# An antibody interface with a RelE/StbE toxin

The target was a bacterial addiction module toxin of the RelE/StbE family, and the binder was an antibody variable fragment.

Target sequence: MELEWSTFAMADRETIFDYIEAESPQNAVLVDDRIETQIEMLVQFPESGRQGRVEGTRELVVELTPFIVAYRIEVDCVRILRVLNGAQQWPDVMPEDSAT

Starting design: VH: QVQLVQSGAEVKKPGSSVKVSCKASGGNFSKFILSWVRQAPGQGLEYLGEVFQFFDIINYNKKFKGRVTITADKSTSTAYMELSSLRSEDTAVYYCARSVPFFGYDYDNFAYWGQGTMVTVSS VL: DVVMTQSPLSLPVTLGQPASISCRSSQSIDEYYGDSYLNWFQQRPGQSPRRLIYKVSNRDSGVPDRFSGSGSGTDFTLKISRVEAEDVGVYYCMQGLDGPYTFGQGTKLEIK

Predicted starting complex, target first:
């Protein structure tokens, strides 16, 4: 079982990192390590997330963070669809502004 | 401002491998998504895969599974694509292209392209 | 994989006349937020592809306003209001929503 990342999940992960880094580079790394480590566990335990809000998806709550990972189990991979803040409305959970 | 400069043309025998480089300048290389696309003579464009160095993410087109290896070297700001077990139908121009993820579920798909690397596979 | 189908594949046009290129996807490429991830590229003879339009209708910097894009869901169009000699080349649509990213077959624009 392999991990595959949608472009949107890559963008979500970078947006989260940059948002936190603006205040604390150390916390940005810490949170990103939690996201990465817990996503990697899906390779071995793909059904550990709950049934997702969108049909055919599942959701993993990333412990010690406010983030939820939306993913799909496929024949040869776990596809990471989104990484979004669980307190925000899906799929509009990302902040609108970012530093550029 | 962003520039992608690729390695020179190569002539290869069937069954061998080729490794094409793409050196990026301008901007933050670790935050680039560098993609590889090929074009056989007189044909269209075909996506091979991509690397996002910052998070060590590599995606492959499953059509090329087992033959394509994509890597990146942050210290030289260079991405690489290696294609193994070459066949005559792998003769093509190989391009790298850059995307940049954007905030809000958007991204800047393939805004910048390298000059291309001609790979010729002949016996 | 999402299949992108362009029409026509060959497009001879008289200078100063309009041109229109169709692109159809095998499934919707609309994202949850309503934007379609459909790009248009121009490849002039002997050159690398150049992006003209991203997300259906947004022109890249330096692209003349005679180029416009439209469409949604599965049906997309690139229009050139007045074809100029420099427009000769092959035009590709591409979907950037779901991997692997896929291109249309290309439309070769030539001056009659």
């Amino acid at each position: 079982m392999e991990l595959e990342w949608s472009t949107f999940a890559m963008a979500d992960r970078e947006t989260i990192f940059d948002y936190i880094e603006a205040e604390s580079p150390q916390n940005a790394v810490l949170v990103d390590d939690r996201i990465e480590t817990q996503i990697e566990m899906l390779v071995q335990f793909p059904e550990s997330g709950r049934q997702g809000r969108v049909e055919g998806t599942r959701e993993l709550v990333v412990e010690l963070t406010p983030f939820i990972v939306a993913y799909r189990i496929e024949v040869d991979c776990v596809r990471i669809l989104r990484v979004l803040n669980g307190a925000q409305q899906w799929p509009d959970v990302m902040p609108e502004d970012s530093a550029t | 401002q962003v520039q992608l400069v690729q390695s020179g043309a190569e002539v290869k025998k069937p069954g061998s491998s080729v490794k094409v480089s793409c050196k990026a300048s301008g901007g933050n290389f670790s935050k680039f998504i560098l993609s590889w696309v090929r074009q056989a003579p007189g044909q269209g464009l075909e996506y091979l895969g991509e690397v996002f160095q910052f998070f060590d993410i590599i995606n492959y087109n499953k059509k090329f599974k087992g033959r394509v290896t994509i890597t990146a070297d942050k210290s030289t700001s260079t991405a690489y694509m290696e294609l193994s077990s070459l066949r005559s139908e792998d003769t093509a121009v190989y391009y790298c292209a850059r995307s940049v993820p954007f905030f809000g579920y958007d991204y800047d798909n393939f805004a910048y392209w390298g000059q291309g690397t001609m790979v010729t596979v002949s016996s | 994989d999402v299949v992108m189908t362009q029409s026509p594949l060959s497009l001879p046009v008289t200078l100063g006349q309009p041109a229109s290129i169709s692109c159809r996807s095998s499934q919707s490429i609309d994202e949850y937020y309503g934007d379609s991830y459909l790009n248009w590229f121009q490849q002039r003879p002997g050159q690398s592809p150049r992006r003209l339009i991203y997300k259906v209708s947004n022109r890249d910097s330096g692209v003349p306003d005679r180029f416009s894009g439209s469409g949604s869901g599965t049906d997309f169009t690139l229009k050139i209001s007045r074809v100029e000699a420099e427009d000769v080349g092959v035009y590709y649509c591409m979907q950037g929503l779901d991997g692997p990213y896929t291109f249309g077959q290309g439309t070769k624009l030539e001056i009659k």

The site centred on a helical stretch of the target from Thr7 to Asp18 and the strand just before it, which includes Trp5. It extended to Asp32, Arg79 and the C-terminal tail. Residues are numbered sequentially along each chain, not by an antibody scheme.

Each design was made from the running best, initially the starting design, and compared with it. All structures and outcomes were computed predictions, untested by experiment.

## The heavy chain along the helix and strand

The first design changed heavy-chain Lys31 to His in CDR-H1, and predicted affinity was lower. The lysine had lain against target Glu14 and formed salt bridges with both Glu14 and Asp18. Histidine is shorter and mostly neutral, so it probably could not replace those bridges, although the new complex was too uncertain to inspect.

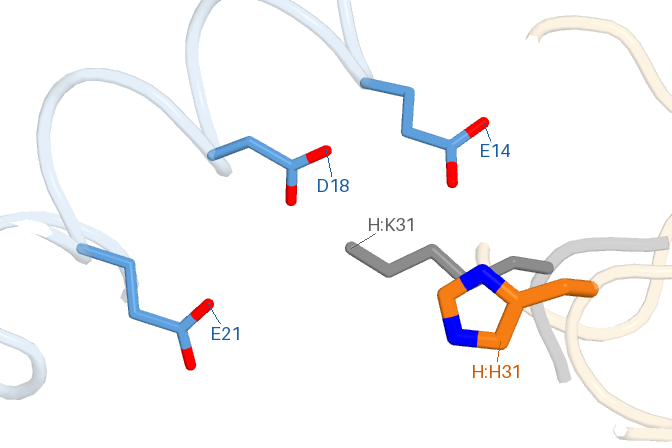
Heavy-chain Lys31 to His, with the old side chain in gray, the new one in orange, and target Glu14, Asp18 and Glu21 in blue. Each close-up shows one of several predicted models, with close polar atoms joined by dashes; only those that persist from model to model count as bonds in the text.

Combining heavy-chain Lys31 to Tyr with heavy-chain Phe103 to Val, in CDR-H3, also lowered predicted affinity. Tyrosine removed the charge facing the two acids, and valine shortened a side chain that had rested on target Thr15. No reliable pose emerged, and the effects of the two substitutions could not be separated.

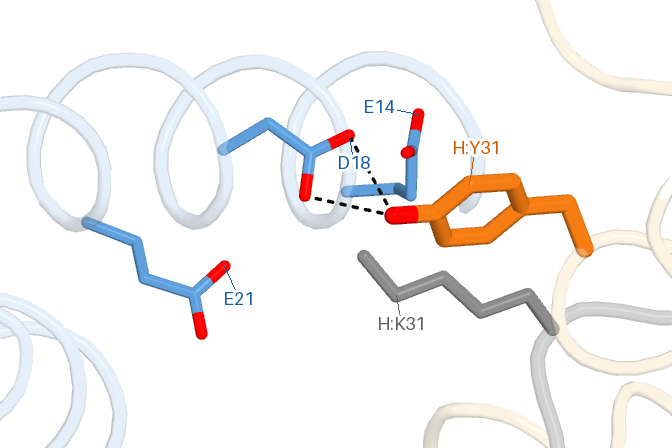
Heavy-chain Lys31 to Tyr beside target Glu14, Asp18 and Glu21.

With heavy-chain Phe55 to Ile in CDR-H2, predicted affinity was far lower. The ring had nestled among target Arg13, Glu14, Phe17 and Asp32, whereas the isoleucine design could not be placed with confidence. Both side chains are hydrophobic, which suggested that the ring's reach and flat shape mattered.

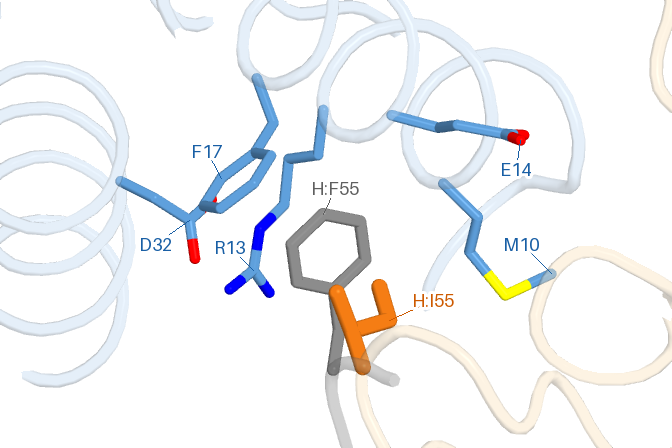
Heavy-chain Phe55 to Ile among target Arg13, Glu14, Phe17 and Asp32.

Heavy-chain Asn59 to Val, in the same loop, gave a much lower predicted affinity. The asparagine had made a hydrogen bond to the backbone of target Trp5. A valine side chain cannot form that bond, a plausible reason why no dependable pose was found.

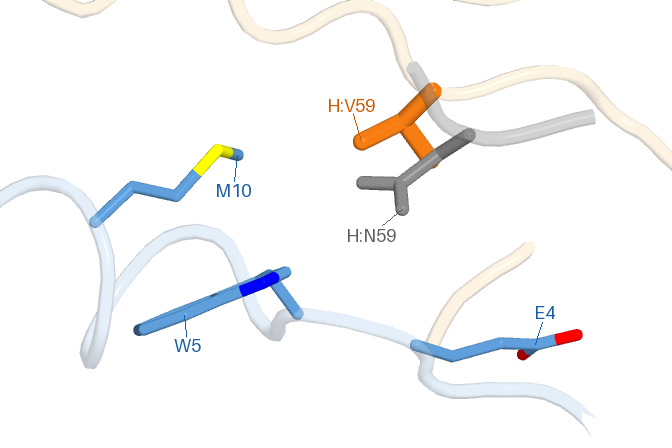
Heavy-chain Asn59 to Val near target Glu4, Trp5 and Met10.

## The light-chain loops and CDR-H3

A design pairing light-chain Leu97 to Tyr with light-chain Tyr101 to Asp, both in CDR-L3, left predicted affinity about the same. Tyr97 lay against target Phe8 as leucine had, but Asp101 lost the hydrogen bond to target Thr7 and found no lasting partner. The binder shifted, bringing light-chain Tyr32 against target Arg53 and Thr57, with a hydrogen bond to the Arg53 backbone. Gains may have offset losses, and the starting design remained the running best.

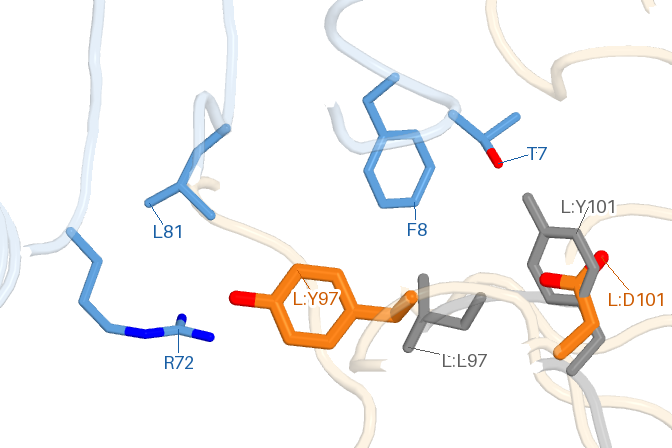
Light-chain Leu97 to Tyr and Tyr101 to Asp, with target Thr7, Phe8, Arg72 and Leu81.

Heavy-chain Phe103 to Pro together with light-chain Asp98 to Asn raised predicted affinity. Where phenylalanine had rested on target Thr15, proline only grazed Ala11 and Thr15. In CDR-L3, Asp98 had scarcely reached target Arg79, while Asn98 settled against target Glu96. Removing a negative charge near that glutamate may have helped, as may reshaping CDR-H3, but neither substitution was tested alone. Both were carried forward in the new running best.

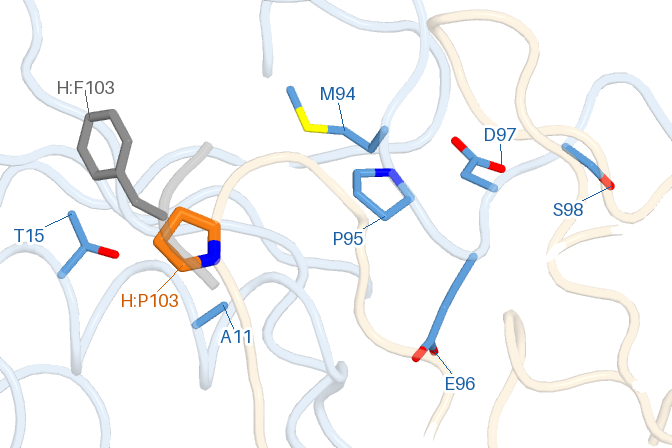
Heavy-chain Phe103 to Pro, with target Ala11, Thr15 and the stretch from Met94 to Ser98.

Predicted affinity hardly moved with light-chain Gly96 to Leu. This CDR-L3 glycine had no consistent contact, and leucine merely brushed target Thr7. The extra bulk seemed to be tolerated without adding much, and it was not kept.

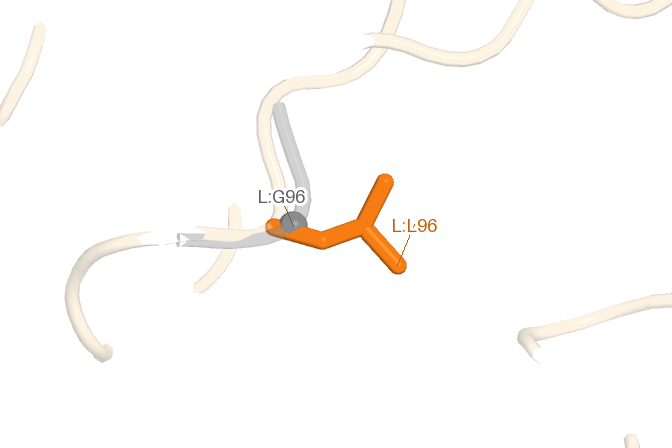
Light-chain Gly96 to Leu, with no target residue near enough to be drawn.

Light-chain Tyr32 to Arg in CDR-L1 likewise left predicted affinity essentially unchanged. In the running best, the tyrosine lay against target Pro91, Asp92 and Val93. Arginine held no stable contact and the pose shifted, suggesting that those tail contacts were dispensable. The running best retained tyrosine.

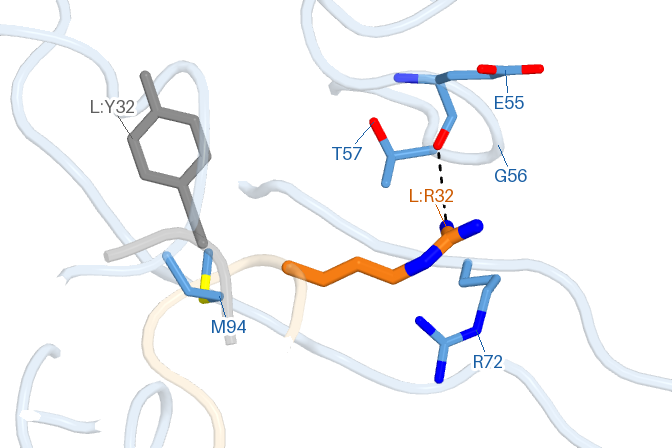
Light-chain Tyr32 to Arg, with the old binder laid onto the new pose near target Glu55, Thr57, Arg72 and Met94.

## CDR-H2 and CDR-L3 around the start of the helix

Changing heavy-chain Phe55 to Asp made predicted affinity far lower. The substitution removed the ring from target Arg13 and Phe17 and introduced a negative charge at a position facing Glu14 and Asp32. Lost packing and repulsion were both plausible, though there was no trustworthy pose to confirm either.

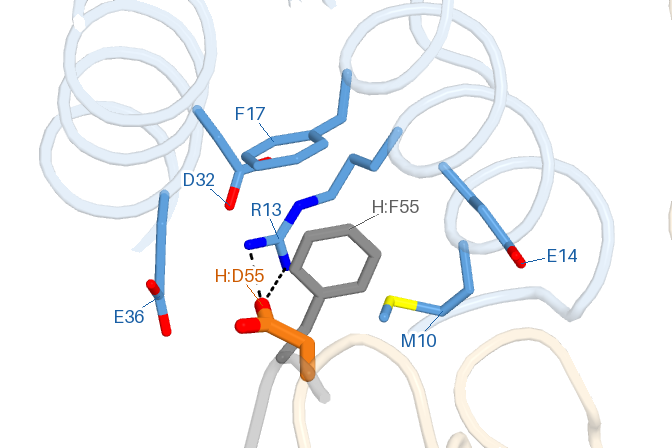
Heavy-chain Phe55 to Asp, with target Arg13, Glu14, Phe17, Asp32 and Glu36.

For light-chain Gly99 to Tyr in CDR-L3, predicted affinity was much lower. Glycine had made only glancing contact with target Arg79 and Glu96. Tyrosine skimmed target Glu4 through Thr7, Met10 and Arg79 without packing firmly on any of them. The ring may have crowded the interface, or the loop may have needed the backbone freedom of glycine.

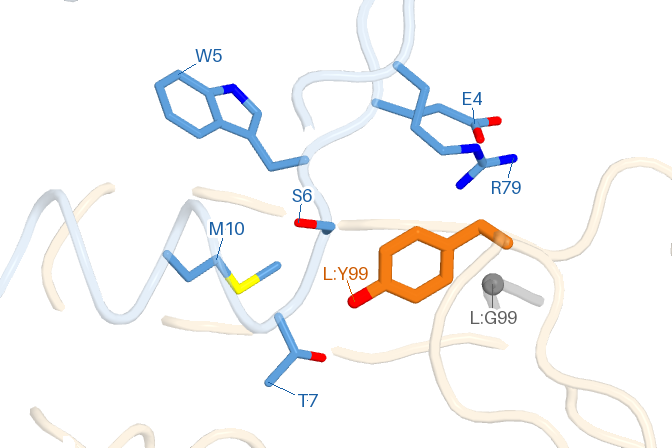
Light-chain Gly99 to Tyr beside target Glu4 through Thr7, Met10 and Arg79.

Heavy-chain Phe55 to Gln sharply lowered predicted affinity. The ring's contacts with target Arg13, Glu14, Phe17 and Asp32 again gave way to an uncertain pose. Since aliphatic, acidic and neutral polar replacements had all fared badly, loss of the aromatic ring was the simplest shared explanation.

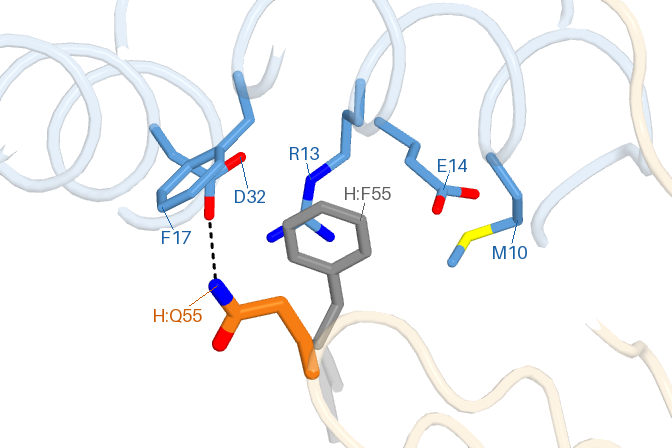
Heavy-chain Phe55 to Gln among target Arg13, Glu14, Phe17 and Asp32.

A far lower predicted affinity also followed heavy-chain Phe52 to Val in CDR-H2. This phenylalanine had pressed against target Met10, and methionine commonly packs well on aromatic rings. Valine was probably too short to do the same, although its contacts could not be established.

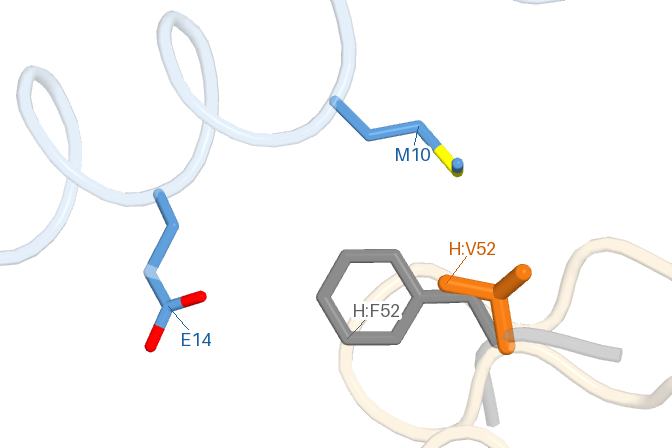
Heavy-chain Phe52 to Val near target Met10 and Glu14.

The design with heavy-chain Phe52 to His had a much lower predicted affinity as well. Histidine kept a ring at the position facing target Met10, but a smaller, more polar one, and no convincing pose resulted. Together, the two replacements suggested a need for a large nonpolar surface.

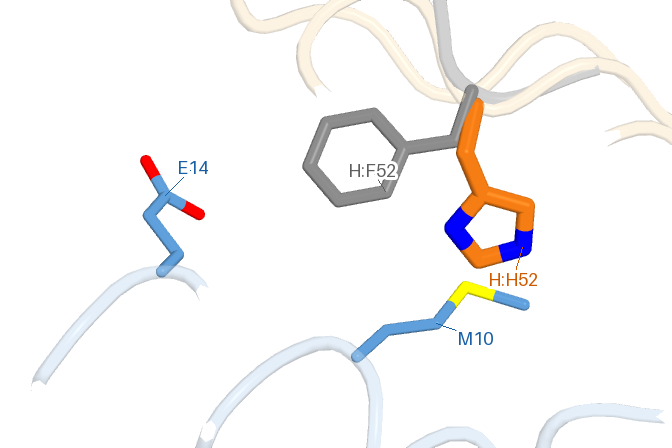
Heavy-chain Phe52 to His, with the variant laid onto the earlier design's pose beside target Met10 and Glu14.

Light-chain Gly99 to Gln lowered predicted affinity. Glutamine kept the faint contacts with target Arg79 and Glu96 and added equally faint ones with Trp5, Thr7 and Met10. Elsewhere, heavy-chain Lys62 gained a salt bridge to target Glu4, which was evidently not enough to compensate. The penalty was milder than with tyrosine, consistent with limited room at this position.

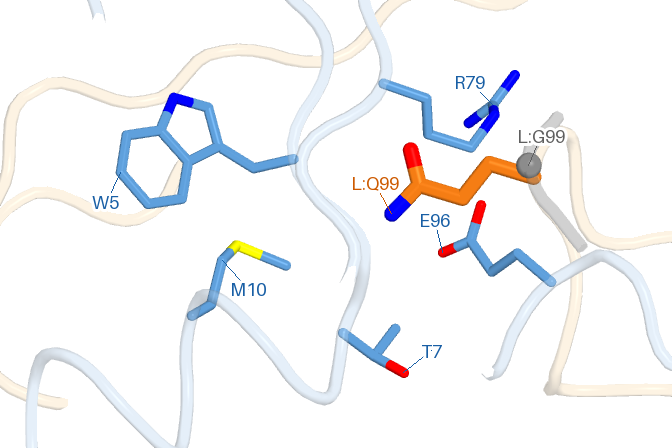
Light-chain Gly99 to Gln, with target Trp5, Thr7, Met10, Arg79 and Glu96.

After light-chain Tyr101 to Gln, predicted affinity stayed about level, and the substitution was not adopted. The hydrogen bond to target Thr7 was reduced to a light touch. As with the earlier design carrying aspartate here, the result suggested that this bond contributed little.

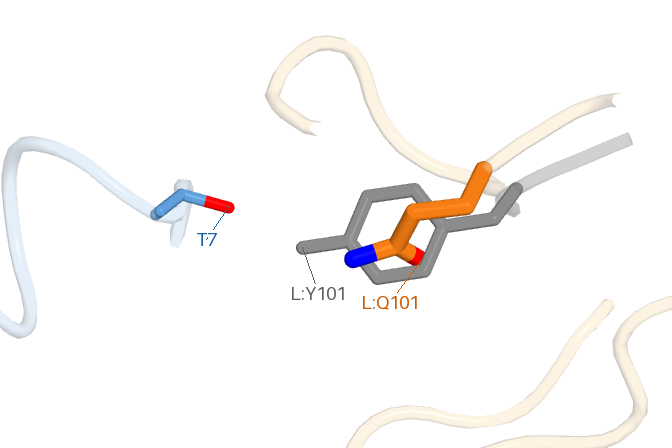
Light-chain Tyr101 to Gln next to target Thr7.

Predicted affinity was far lower with heavy-chain Asn59 to Tyr. Tyrosine can form hydrogen bonds, but its hydroxyl lies much farther out than the amide that had met the backbone of target Trp5. The complex could not be modelled confidently, yet this result and the one for valine both fitted a need for a short polar side chain.

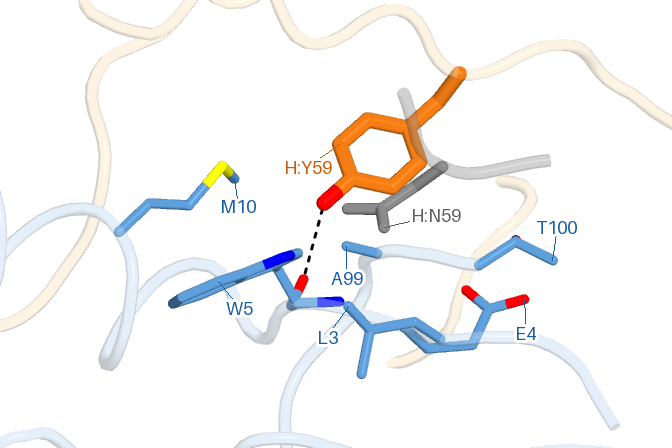
Heavy-chain Asn59 to Tyr near target Leu3, Glu4, Trp5 and Met10.

## The heavy chain from the middle to the far end of the helical site

Heavy-chain Phe54 to Lys in CDR-H2 gave a higher predicted affinity. Phenylalanine had leaned on target Phe17, and lysine preserved that contact while adding a salt bridge to target Asp18. Its hydrocarbon stem and charged tip probably suited a spot where an aromatic residue adjoins an acidic one. This design became the running best.

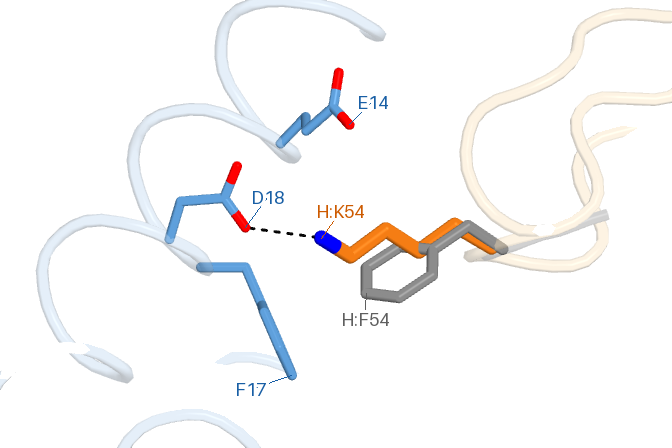
Heavy-chain Phe54 to Lys beside target Glu14, Phe17 and Asp18.

With heavy-chain Pro103 to Ser, predicted affinity was higher again, and the substitution was kept. Proline had grazed target Ala11 and Thr15, and serine grazed only Ala11, so the contacts did not explain the gain. Release from the backbone constraint of proline was one possibility.

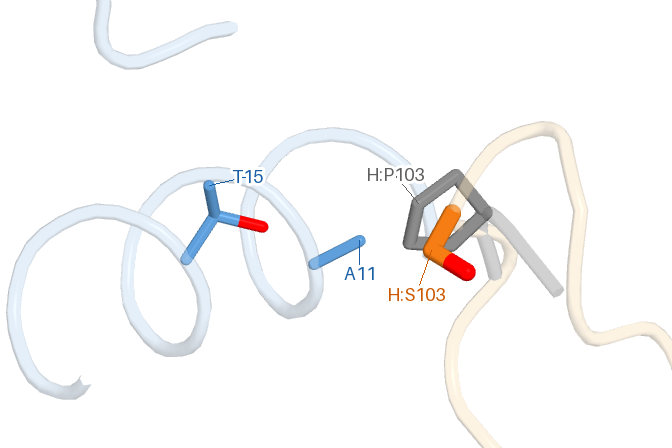
Heavy-chain Pro103 to Ser near target Ala11 and Thr15.

## The interface as a whole

The best design overall differed from the start by heavy-chain Phe54 to Lys, heavy-chain Phe103 to Ser and light-chain Asp98 to Asn. Its predicted affinity was far higher than that of the starting design, and its interface was modelled with confidence.

Final design: VH: QVQLVQSGAEVKKPGSSVKVSCKASGGNFSKFILSWVRQAPGQGLEYLGEVFQKFDIINYNKKFKGRVTITADKSTSTAYMELSSLRSEDTAVYYCARSVPFSGYDYDNFAYWGQGTMVTVSS VL: DVVMTQSPLSLPVTLGQPASISCRSSQSIDEYYGDSYLNWFQQRPGQSPRRLIYKVSNRDSGVPDRFSGSGSGTDFTLKISRVEAEDVGVYYCMQGLNGPYTFGQGTKLEIK

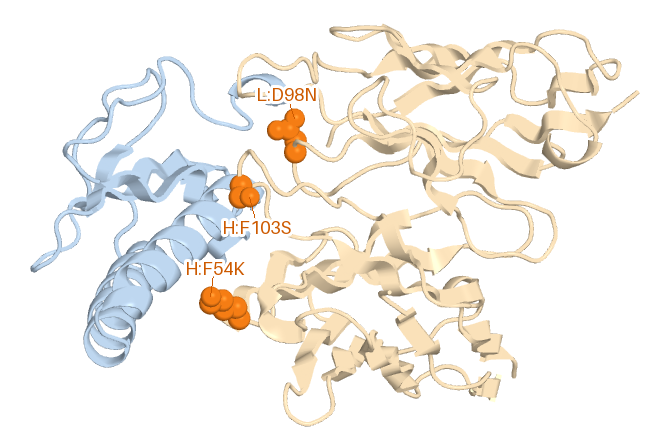
The whole final complex, with the target in pale blue, the binder in pale orange and the side chains that differ from the start as orange spheres.

The predictions favored a binder that covered the target helix with hydrophobic side chains and met its acids with positive charge. Heavy-chain Phe52 and Phe55 supplied large nonpolar rings, the first against target Met10 and Glu14 and the second among Arg13, Glu14, Phe17 and Asp32. Heavy-chain Lys31 bridged target Glu14 and Asp18, heavy-chain Lys54 added another bridge to Asp18, and the short amide of heavy-chain Asn59 held the backbone of target Trp5. Heavy-chain Ile33, Ile57 and Pro101 also surrounded target Met10, while heavy-chain Phe102 and light-chain Tyr37 and Leu97 covered target Phe8, although none of these was tested alone.

Around this core, the predictions favored serine over proline at heavy-chain position 103, glycine at light-chain position 99 and, less certainly, a neutral amide at light-chain position 98. Light-chain positions 32, 96, 97 and 101 accepted the substitutions tried without clear benefit. The changes to avoid were replacing either ring at heavy-chain positions 52 and 55, removing the charge of heavy-chain Lys31, exchanging heavy-chain Asn59 for a nonpolar or bulky residue, and adding bulk at light-chain Gly99.